The starting design was an antibody Fv modelled against a bacterial acylphosphatase, with its heavy and light chains meeting over one of the target's helices.

Target sequence: MRARKFWVSGQVQGVGYRYFAVRVARELGLKGWVRNLSDGRVEAYAAGPARLLEDFEARLRQGPPAGEVRGVEVEDSSHDGRIEGFDIR

Starting design: VH: QVQLVQSGAEVKKPGSSVKVSCKASGYTFTDAFLHWVRQAPGQGLEWMGIIDPEDGAPYYNQRFKGRVTITADESTSTAYMELSSLRSEDTAVYYCARPEYGTHYIAYWGQGTLVTVSS VL: DIVMTQTPLSLSVTPGQPASISCRSSQSLQDIIGDNWLHWYLQKPGQSPQLLIYKASNRASGVPDRFSGSGSGTDFTLKISRVEAEDVGVYYCMQNLREPATFGQGTKLEIK

A model of the two together, with the target as the first chain:
């Protein structure tokens, strides 16, 4: 089990990005959260197998149909074992 | 404690529109998605759509796309579902609902709003 | 859409006897890591639905331990070990692995 943090830039707020991220994480069985940042980015934390975290990153770069993702920054993170689902913050 | 309180029952004519409200309390409104689910008399449950209250972005069951509009007003902690071009088949109890915190499964339901469409 | 099929559609049970409800999905509800996105709800007469079981086998908070869920993939079962009068209502299975979320047609449980 590994954990990563993601920062998504572009036209990513107001386009259903949090729900998109939650749907993808649910399908992949990842734990974590997603939130909007005041600077217009979307921040996500996800924990799970490294291969599924790579799939998650690819889907974040794609984004929901209404959005336009300019980039995704990724950073390894500490695993928070108290997070049991994947939800918005 | 989480509460979802819906507007009262309505009687509508075919071809008109209805707007049902759902006032949330007991939690931070933007911390949970809100779902809309309906139930025709004597029938099962049908998922209509979901909204993220923070960004106002809805997702609809395609069966309702074009007739349903789901919105949220953060300042009043209230979500709305509007259904247009009403038909008799739209007679149903309409529920708003939200998931358990940290999950994707619906756990908290409003009391339901009966919408009756009759000529 | 994933079709959810419940059997039986109606069940009449003597108090204290067990009850069993089956739910079958048209596609697997299992995610990549093995969790099953199948949930059970009870709608008592005149009430909103209430969550009983989430992810196939986990009892929701406050749900008596006479309720249990099992199954995986496409076949799921809700069991009530000893039916009580308060268990009367319509039981629904629901999946939310794929959009749209879909419900079974319901199983009405009555007391004989």
């Amino acid at each position: 089990m590994r954990a990563r943090k993601f920062w998504v830039s572009g036209q990513v707020q107001g386009v259903g990005y949090r729900y998109f991220a939650v749907r993808v994480a649910r399908e992949l069985g990842l734990k974590g959260w997603v939130r909007n940042l005041s600077d217009g980015r979307v921040e996500a934390y996800a924990a799970g197998p490294a291969r599924l975290l790579e799939d998650f990153e690819a889907r974040l770069r794609q984004g929901p149909p209404a959005g336009e993702v300019r980039g995704v920054e990724v950073e390894d993170s500490s695993h928070d074992g108290r997070i049991e689902g994947f939800d918005i913050r | 404690q989480v509460q979802l309180v819906q507007s009262g029952a309505e009687v509508k004519k075919p071809g008109s529109s209805v707007k049902v409200s759902c006032k949330a309390s007991g939690y931070t409104f933007t911390d949970a998605f809100l779902h809309w689910v309906r139930q025709a008399p004597g029938q099962g449950l049908e998922w209509m759509g979901i909204i993220d209250p923070e960004d106002g972005a809805p997702y609809y069951n395609q069966r309702f796309k074009g007739r349903v509009t789901i919105t949220a007003d953060e300042s009043t902690s209230t979500a709305y579902m509007e259904l247009s071009s009403l038909r008799s088949e739209d007679t149903a109890v309409y529920y708003c609902a939200r998931p358990e915190y940290g999950t994707h499964y619906i756990a908290y339901w409003g009391q339901g709003t009966l919408v009756t469409v009759s000529s | 859409d994933i079709v959810m099929t419940q059997t039986p559609l109606s069940l009449s049970v003597t108090p204290g006897q067990p009850a069993s409800i089956s739910c079958r999905s048209s596609q697997s509800l299992q995610d990549i890591i093995g969790d099953n996105w199948l949930h059970w709800y009870l709608q008592k007469p005149g009430q909103s639905p209430q969550l009983l079981i989430y992810k196939a086998s986990n009892r929701a908070s406050g749900v008596p331990d006479r309720f249990s869920g099992s199954g995986s993939g496409t076949d799921f079962t809700l069991k009530i070990s000893r039916v009580e009068a308060e268990d009367v209502g319509v039981y629904y299975c629901m999946q939310n692995l794929r959009e749209p979320a879909t419900f079974g047609q319901g199983t009405k449980l009555e007391i004989k």

Every structure and every effect on binding described here was a computational judgement from a predicted model of the interface, and none was measured. Residues are numbered sequentially along each chain.

Heavy-chain Phe33, Ile50 and Tyr59 gathered around target Tyr19, while heavy-chain Asp52 and Glu54 formed salt bridges with target Arg18. Heavy-chain CDR-H3 reached target Val22, Arg26, Phe86 and Asp87. Along the helix, light-chain Glu99 paired with target Arg23, light-chain Trp37 lay against target Arg26, and light-chain Arg98 paired with target Glu27. Light-chain CDR-L1 covered the end of the helix at target Leu28 and Gly29. Each trial was compared with the parent sequence, meaning the best design up to that point.

The first trial changed heavy-chain Asp52 to Tyr in CDR-H2, and predicted binding was greatly reduced. The aspartate had formed a salt bridge with target Arg18, which a neutral aromatic ring cannot do. The variant could not be placed reliably on the target, so the lost charge pair was only a likely explanation.

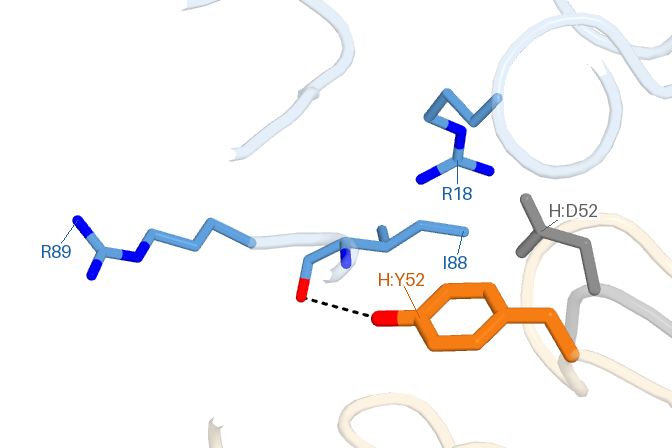
Heavy-chain Asp52 (gray) to Tyr (orange), with target Arg18, Ile88 and Arg89 in blue. The close-ups each come from a single predicted structure, whose polar contacts are dashed; the text counts only contacts that most of the models share.

Mutating light-chain Ile32 to Lys in CDR-L1 improved the modelled interface. Like the isoleucine, the lysine rested against target Leu28 and Leu52, and its backbone now formed a hydrogen bond with the backbone of target Glu27. Lysine's long hydrocarbon stem can serve as a nonpolar surface, and the gain may have come from a better seating of the loop. This variant became the parent sequence.

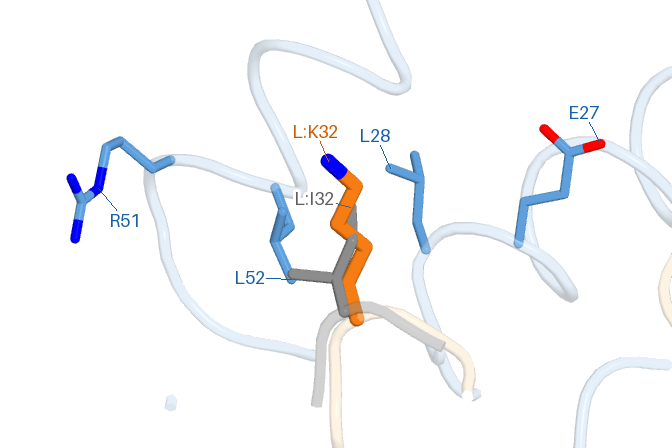
Light-chain Ile32 to Lys, with target Glu27, Leu28, Arg51 and Leu52.

Light-chain Arg98 to Lys, in CDR-L3, left predicted binding essentially unchanged. Although the positive charge was conserved, the salt bridge to target Glu27 disappeared and the lysine found no lasting partner. That bridge apparently contributed little, as can happen when water competes for charged groups. The mutation was not kept.

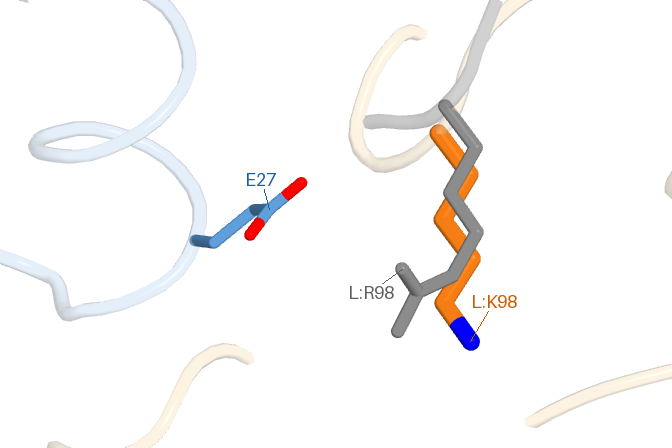
Light-chain Arg98 to Lys, beside target Glu27.

Changing light-chain Asn96 to Ser in the same loop gave about the same computed binding. The backbone hydrogen bond from this position to target Arg26 was lost, but the backbone of heavy-chain Thr103 engaged that arginine instead. Among other shifts, light-chain Asp31 gained a salt bridge to target Lys31, and heavy-chain His104 let go of target Val22 and Phe86. Gains and losses may have cancelled, and the parent sequence stood.

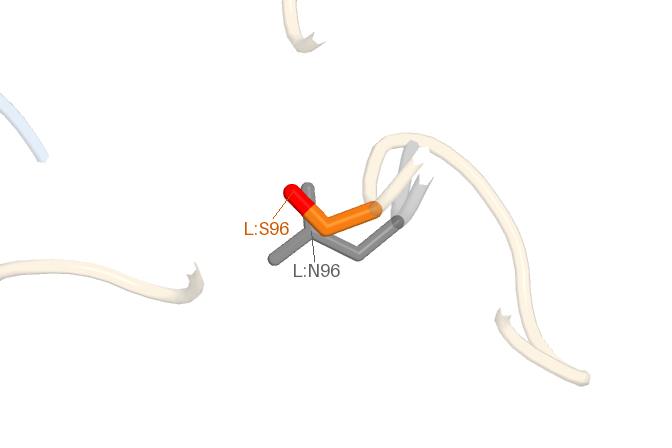
Light-chain Asn96 to Ser, with the earlier binder superimposed on the new pose and no target residue near enough to show.

When light-chain Asp31 was mutated to Tyr, the modelled interface deteriorated sharply. The aspartate had touched target Gly29, and the tyrosine reached target Arg26 and Glu27 as well. However, light-chain Lys32 lost target Leu28, and light-chain Ile33 lost target Gly29 and Pro49. The bulky ring seemed to gain its own contacts by displacing its CDR-L1 neighbours.

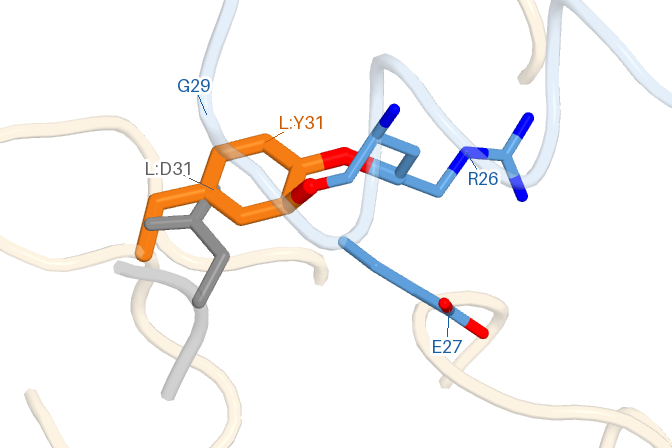
Light-chain Asp31 to Tyr, with target Arg26, Glu27 and Gly29.

Heavy-chain Ile50 to Trp, in CDR-H2, produced a far poorer predicted binder. The isoleucine had sat against target Tyr19, in a spot shared with several other binder side chains. There may have been no room for an indole ring, though the variant yielded no trustworthy pose in which to check.

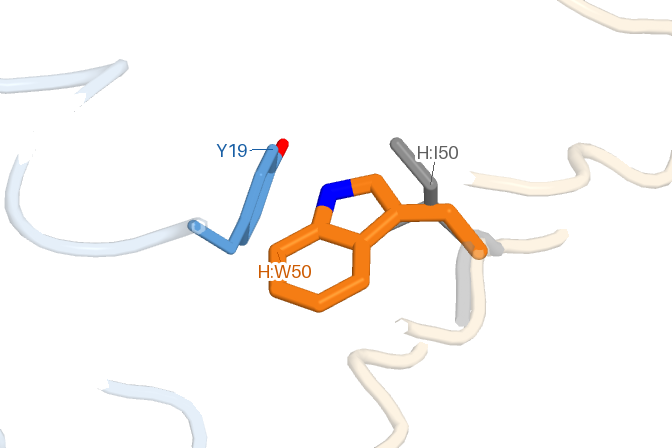
Heavy-chain Ile50 to Trp near target Tyr19, with the variant overlaid on the parent's pose.

With light-chain Glu99 changed to Gly in CDR-L3, computed binding went down steeply. The glutamate had lain against target Tyr19 and Arg23, hydrogen bonding to the first and forming a salt bridge with the second. Glycine has no side chain for either role and also makes a loop more flexible. Both effects could have mattered, but the variant's placement was uncertain.

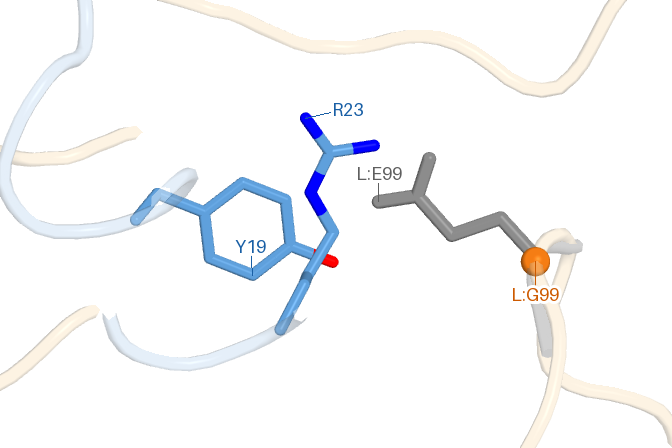
Light-chain Glu99 to Gly near target Tyr19 and Arg23, with the variant overlaid on the parent's pose.

Heavy-chain Asp52 to Tyr was then tried in the parent sequence carrying light-chain Lys32, and it was again expected to hurt binding badly. This time the ring could be seen against target Arg18 and Ile88, with the salt bridge gone. Heavy-chain Thr30 also lost its backbone hydrogen bond to target Arg18, and heavy-chain Glu54 its hydrogen bond to target Asn36. Aromatic contact appeared to be a poor substitute for this polar network.

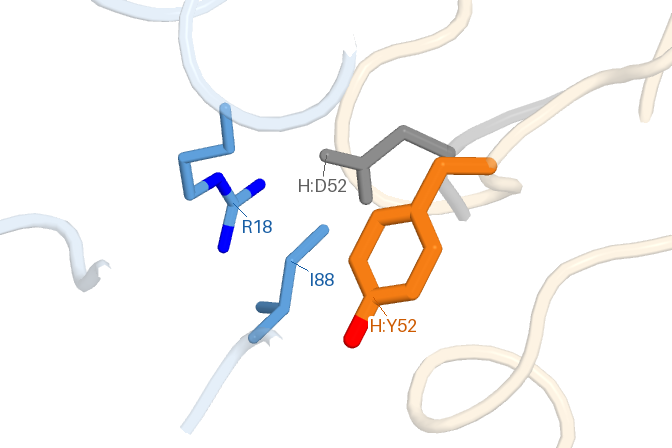
Heavy-chain Asp52 to Tyr, with target Arg18 and Ile88.

Light-chain Ile33 to Asp, in CDR-L1, reduced predicted binding. The isoleucine had covered target Gly29, Pro49 and Leu52, whereas the aspartate kept only the glycine contact and added a salt bridge to target Lys31. Covering this nonpolar patch was probably worth more than the new charge pair.

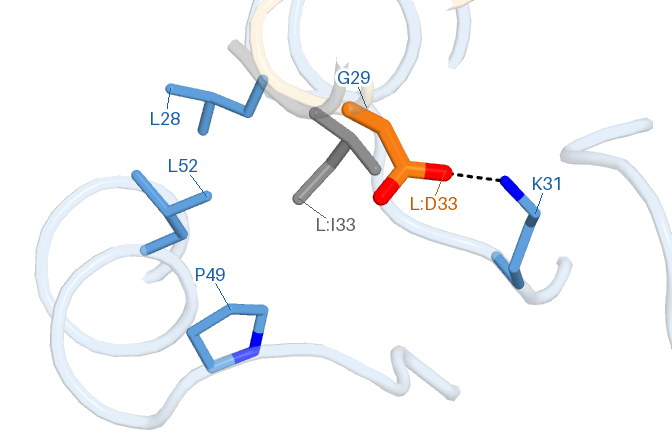
Light-chain Ile33 to Asp, with target Gly29, Lys31, Pro49 and Leu52.

In CDR-L2, light-chain Lys55 to Tyr made a poorer predicted binder. The lysine had been close to the like-charged target Lys31, and the tyrosine only grazed target Glu84 and Gly85. Meanwhile, heavy-chain His104 lost contact with target Arg26, and light-chain Arg98 lost its bridge to target Glu27. That bridge had already seemed dispensable, so the contacts did not clearly explain the decline.

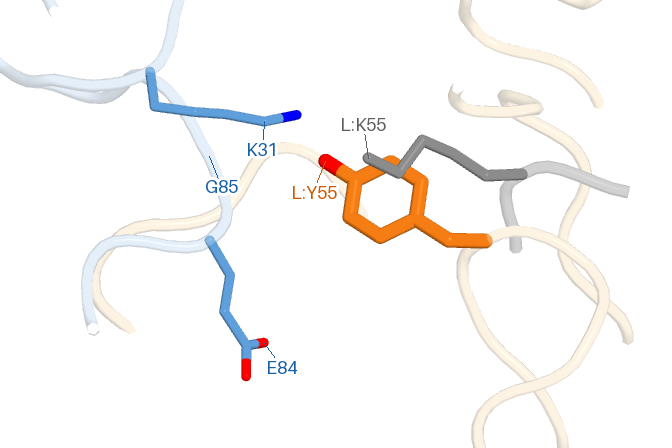
Light-chain Lys55 to Tyr, with target Lys31, Glu84 and Gly85.

After light-chain Ile33 was mutated to Met, computed binding went up. Both side chains contacted target Gly29, Pro49 and Leu52, so no new partner accounted for the difference. The flexible, unbranched methionine may have fitted the same nonpolar patch more comfortably. It joined light-chain Lys32 in the parent sequence.

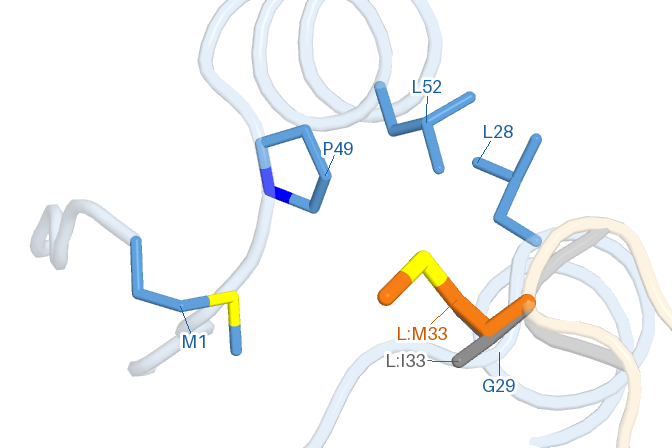
Light-chain Ile33 to Met, with target Leu28, Gly29, Pro49 and Leu52.

Light-chain Met33 to Lys caused a large deterioration of the modelled interface. The lysine kept target Gly29 but left Pro49 and Leu52, and it brought a positive charge close to target Lys31. Light-chain Asp35 also lost its salt bridge with that target residue. Lost nonpolar contact and repulsion probably acted together, even though lysine had suited the adjacent position.

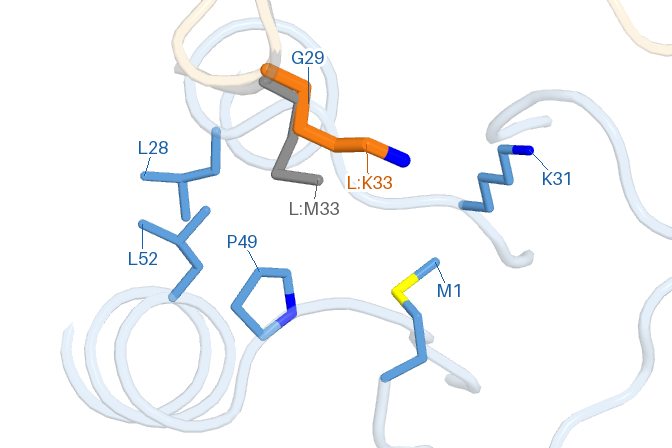
Light-chain Met33 to Lys, with target Gly29, Lys31, Pro49 and Leu52.

In CDR-H3, heavy-chain His104 to Gln gave a better predicted binder. The histidine had contacted target Val22, Arg26 and Asp87, with hydrogen bonds to Asp87 and the backbone of Phe86. The glutamine retained just the Val22 contact and the Asp87 hydrogen bond, so the contacts alone did not explain the gain. A flexible amide may have made that bond with less strain than a rigid ring. The mutation was carried into the parent sequence.

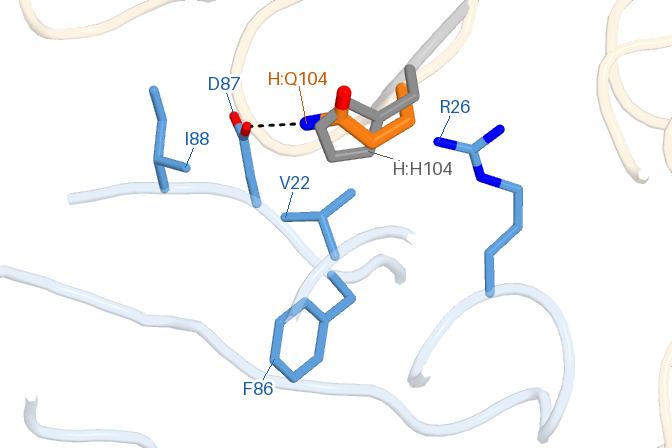
Heavy-chain His104 to Gln, with target Val22, Arg26, Phe86 and Asp87.

Light-chain Leu97 to Val, in CDR-L3, made no appreciable difference to predicted binding. The leucine had only brushed target Arg26 and Glu27, and the shorter valine brushed Arg26 alone. Light-chain Arg98 lost its salt bridge to target Glu27, a further sign that this pair mattered little. The leucine stayed.

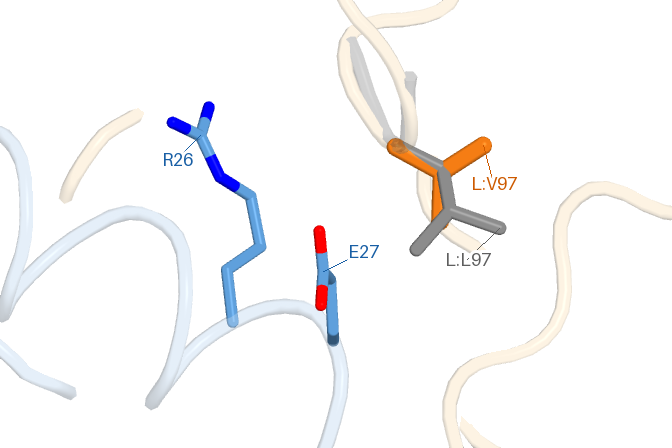
Light-chain Leu97 to Val, with target Arg26 and Glu27.

Mutating light-chain Asp31 to Gly was expected neither to help nor to hurt. The aspartate had rested against target Glu27 and Gly29, while the glycine scarcely reached Glu27. This suggested that the earlier tyrosine had suffered from its bulk, since the acid itself could be spared. The parent sequence was retained.

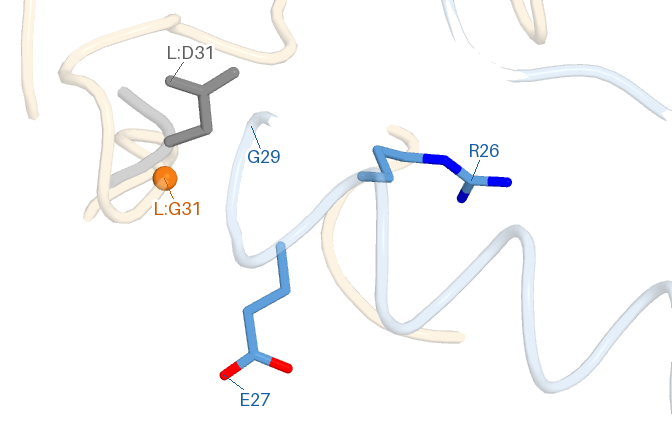
Light-chain Asp31 to Gly, with target Arg26, Glu27 and Gly29.

Light-chain Met33 to Ile restored the starting residue, and computed binding stayed about level. The isoleucine kept target Gly29 and Pro49 but no longer reached Leu52. Methionine's earlier advantage was therefore not reproduced with heavy-chain Gln104 present, and nonpolar character seemed more important than the choice between these two residues. Methionine remained in the parent sequence.

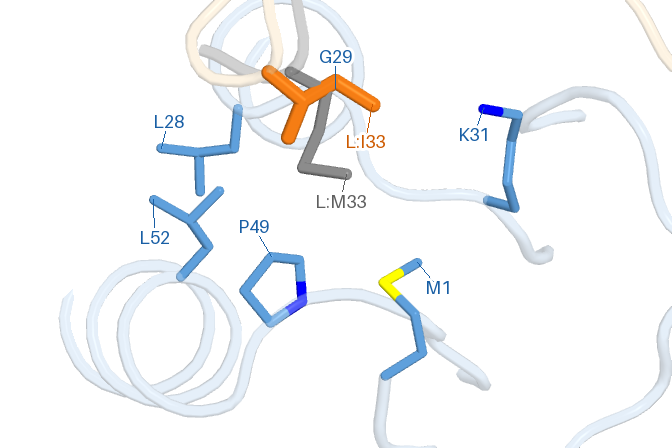
Light-chain Met33 to Ile, with target Leu28, Gly29, Pro49 and Leu52.

Heavy-chain Ala57 to Ser, in CDR-H2, left the modelled interface about as favorable as before. The alanine had skimmed target Val15 and Gly16, and the serine formed a hydrogen bond to the Gly16 backbone. A hydroxyl gives up bonds with water to make such a contact, which may be why there was no net gain. The mutation was not adopted.

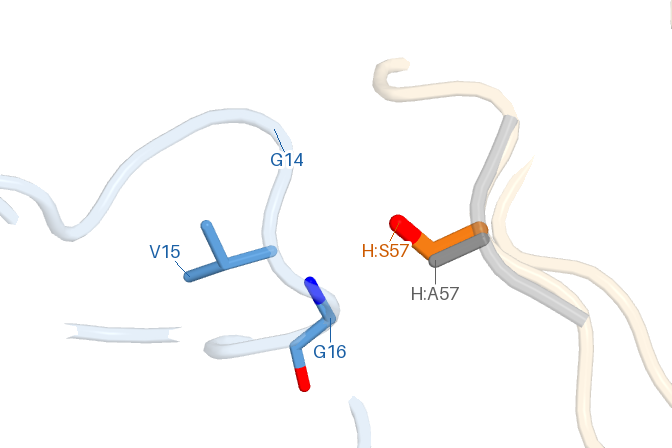
Heavy-chain Ala57 to Ser, with target Gly14, Val15 and Gly16.

With light-chain Lys32 mutated to Arg, predicted binding was much the same. The arginine preserved the backbone hydrogen bond with target Glu27 and the contacts with target Leu28 and Leu52. Its tip formed a salt bridge with target Asp55 but also approached target Arg51, so attraction and repulsion may have balanced. The lysine was kept.

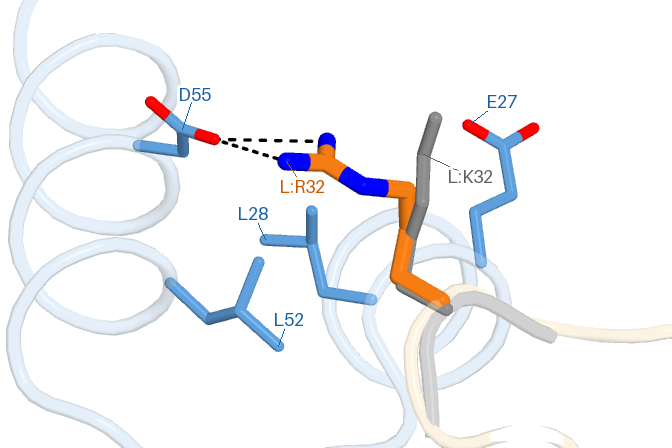
Light-chain Lys32 to Arg, with target Glu27, Leu28, Leu52 and Asp55.

The best design overall combined light-chain Ile32 to Lys, light-chain Ile33 to Met and heavy-chain His104 to Gln. It was a far better predicted binder than the starting design, and its interface was modelled with confidence.

Final design: VH: QVQLVQSGAEVKKPGSSVKVSCKASGYTFTDAFLHWVRQAPGQGLEWMGIIDPEDGAPYYNQRFKGRVTITADESTSTAYMELSSLRSEDTAVYYCARPEYGTQYIAYWGQGTLVTVSS VL: DIVMTQTPLSLSVTPGQPASISCRSSQSLQDKMGDNWLHWYLQKPGQSPQLLIYKASNRASGVPDRFSGSGSGTDFTLKISRVEAEDVGVYYCMQNLREPATFGQGTKLEIK

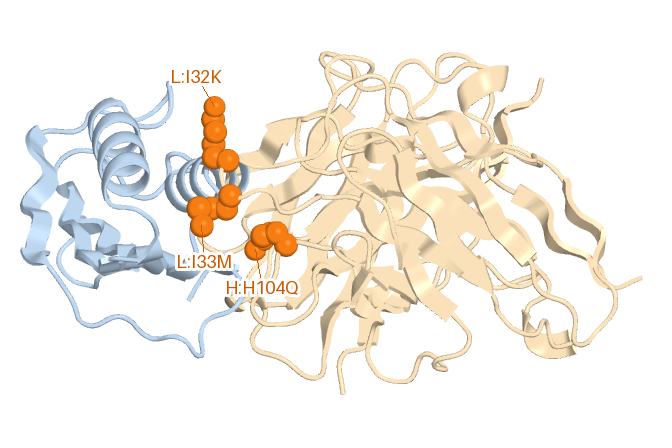
The whole final complex, with the target in pale blue, the binder in pale orange and the side chains that differ from the start as orange spheres.

For this target, the predictions favored acidic side chains facing the arginines at positions 18 and 23 of its helix: heavy-chain Asp52 at target Arg18, and light-chain Glu99 at target Arg23 and Tyr19. Beside target Tyr19, they preferred isoleucine to the much larger tryptophan at heavy-chain position 50. Heavy-chain Phe33, Glu54 and Tyr59 and light-chain Trp37 also lined the final interface, but their importance was not tested.

At the end of the helix, the predictions favored a long-stemmed lysine or arginine at light-chain position 32, and a nonpolar methionine or isoleucine at light-chain position 33 over the target's Gly29, Pro49 and Leu52 patch. At heavy-chain position 104, they preferred glutamine to histidine as a partner for target Val22 and Asp87. They disfavored charged residues at light-chain position 33, tyrosine at light-chain positions 31 and 55, and the loss of either heavy-chain Asp52 or light-chain Glu99. An extra hydrogen bond or salt bridge at the edge of the site was not enough by itself to improve predicted binding.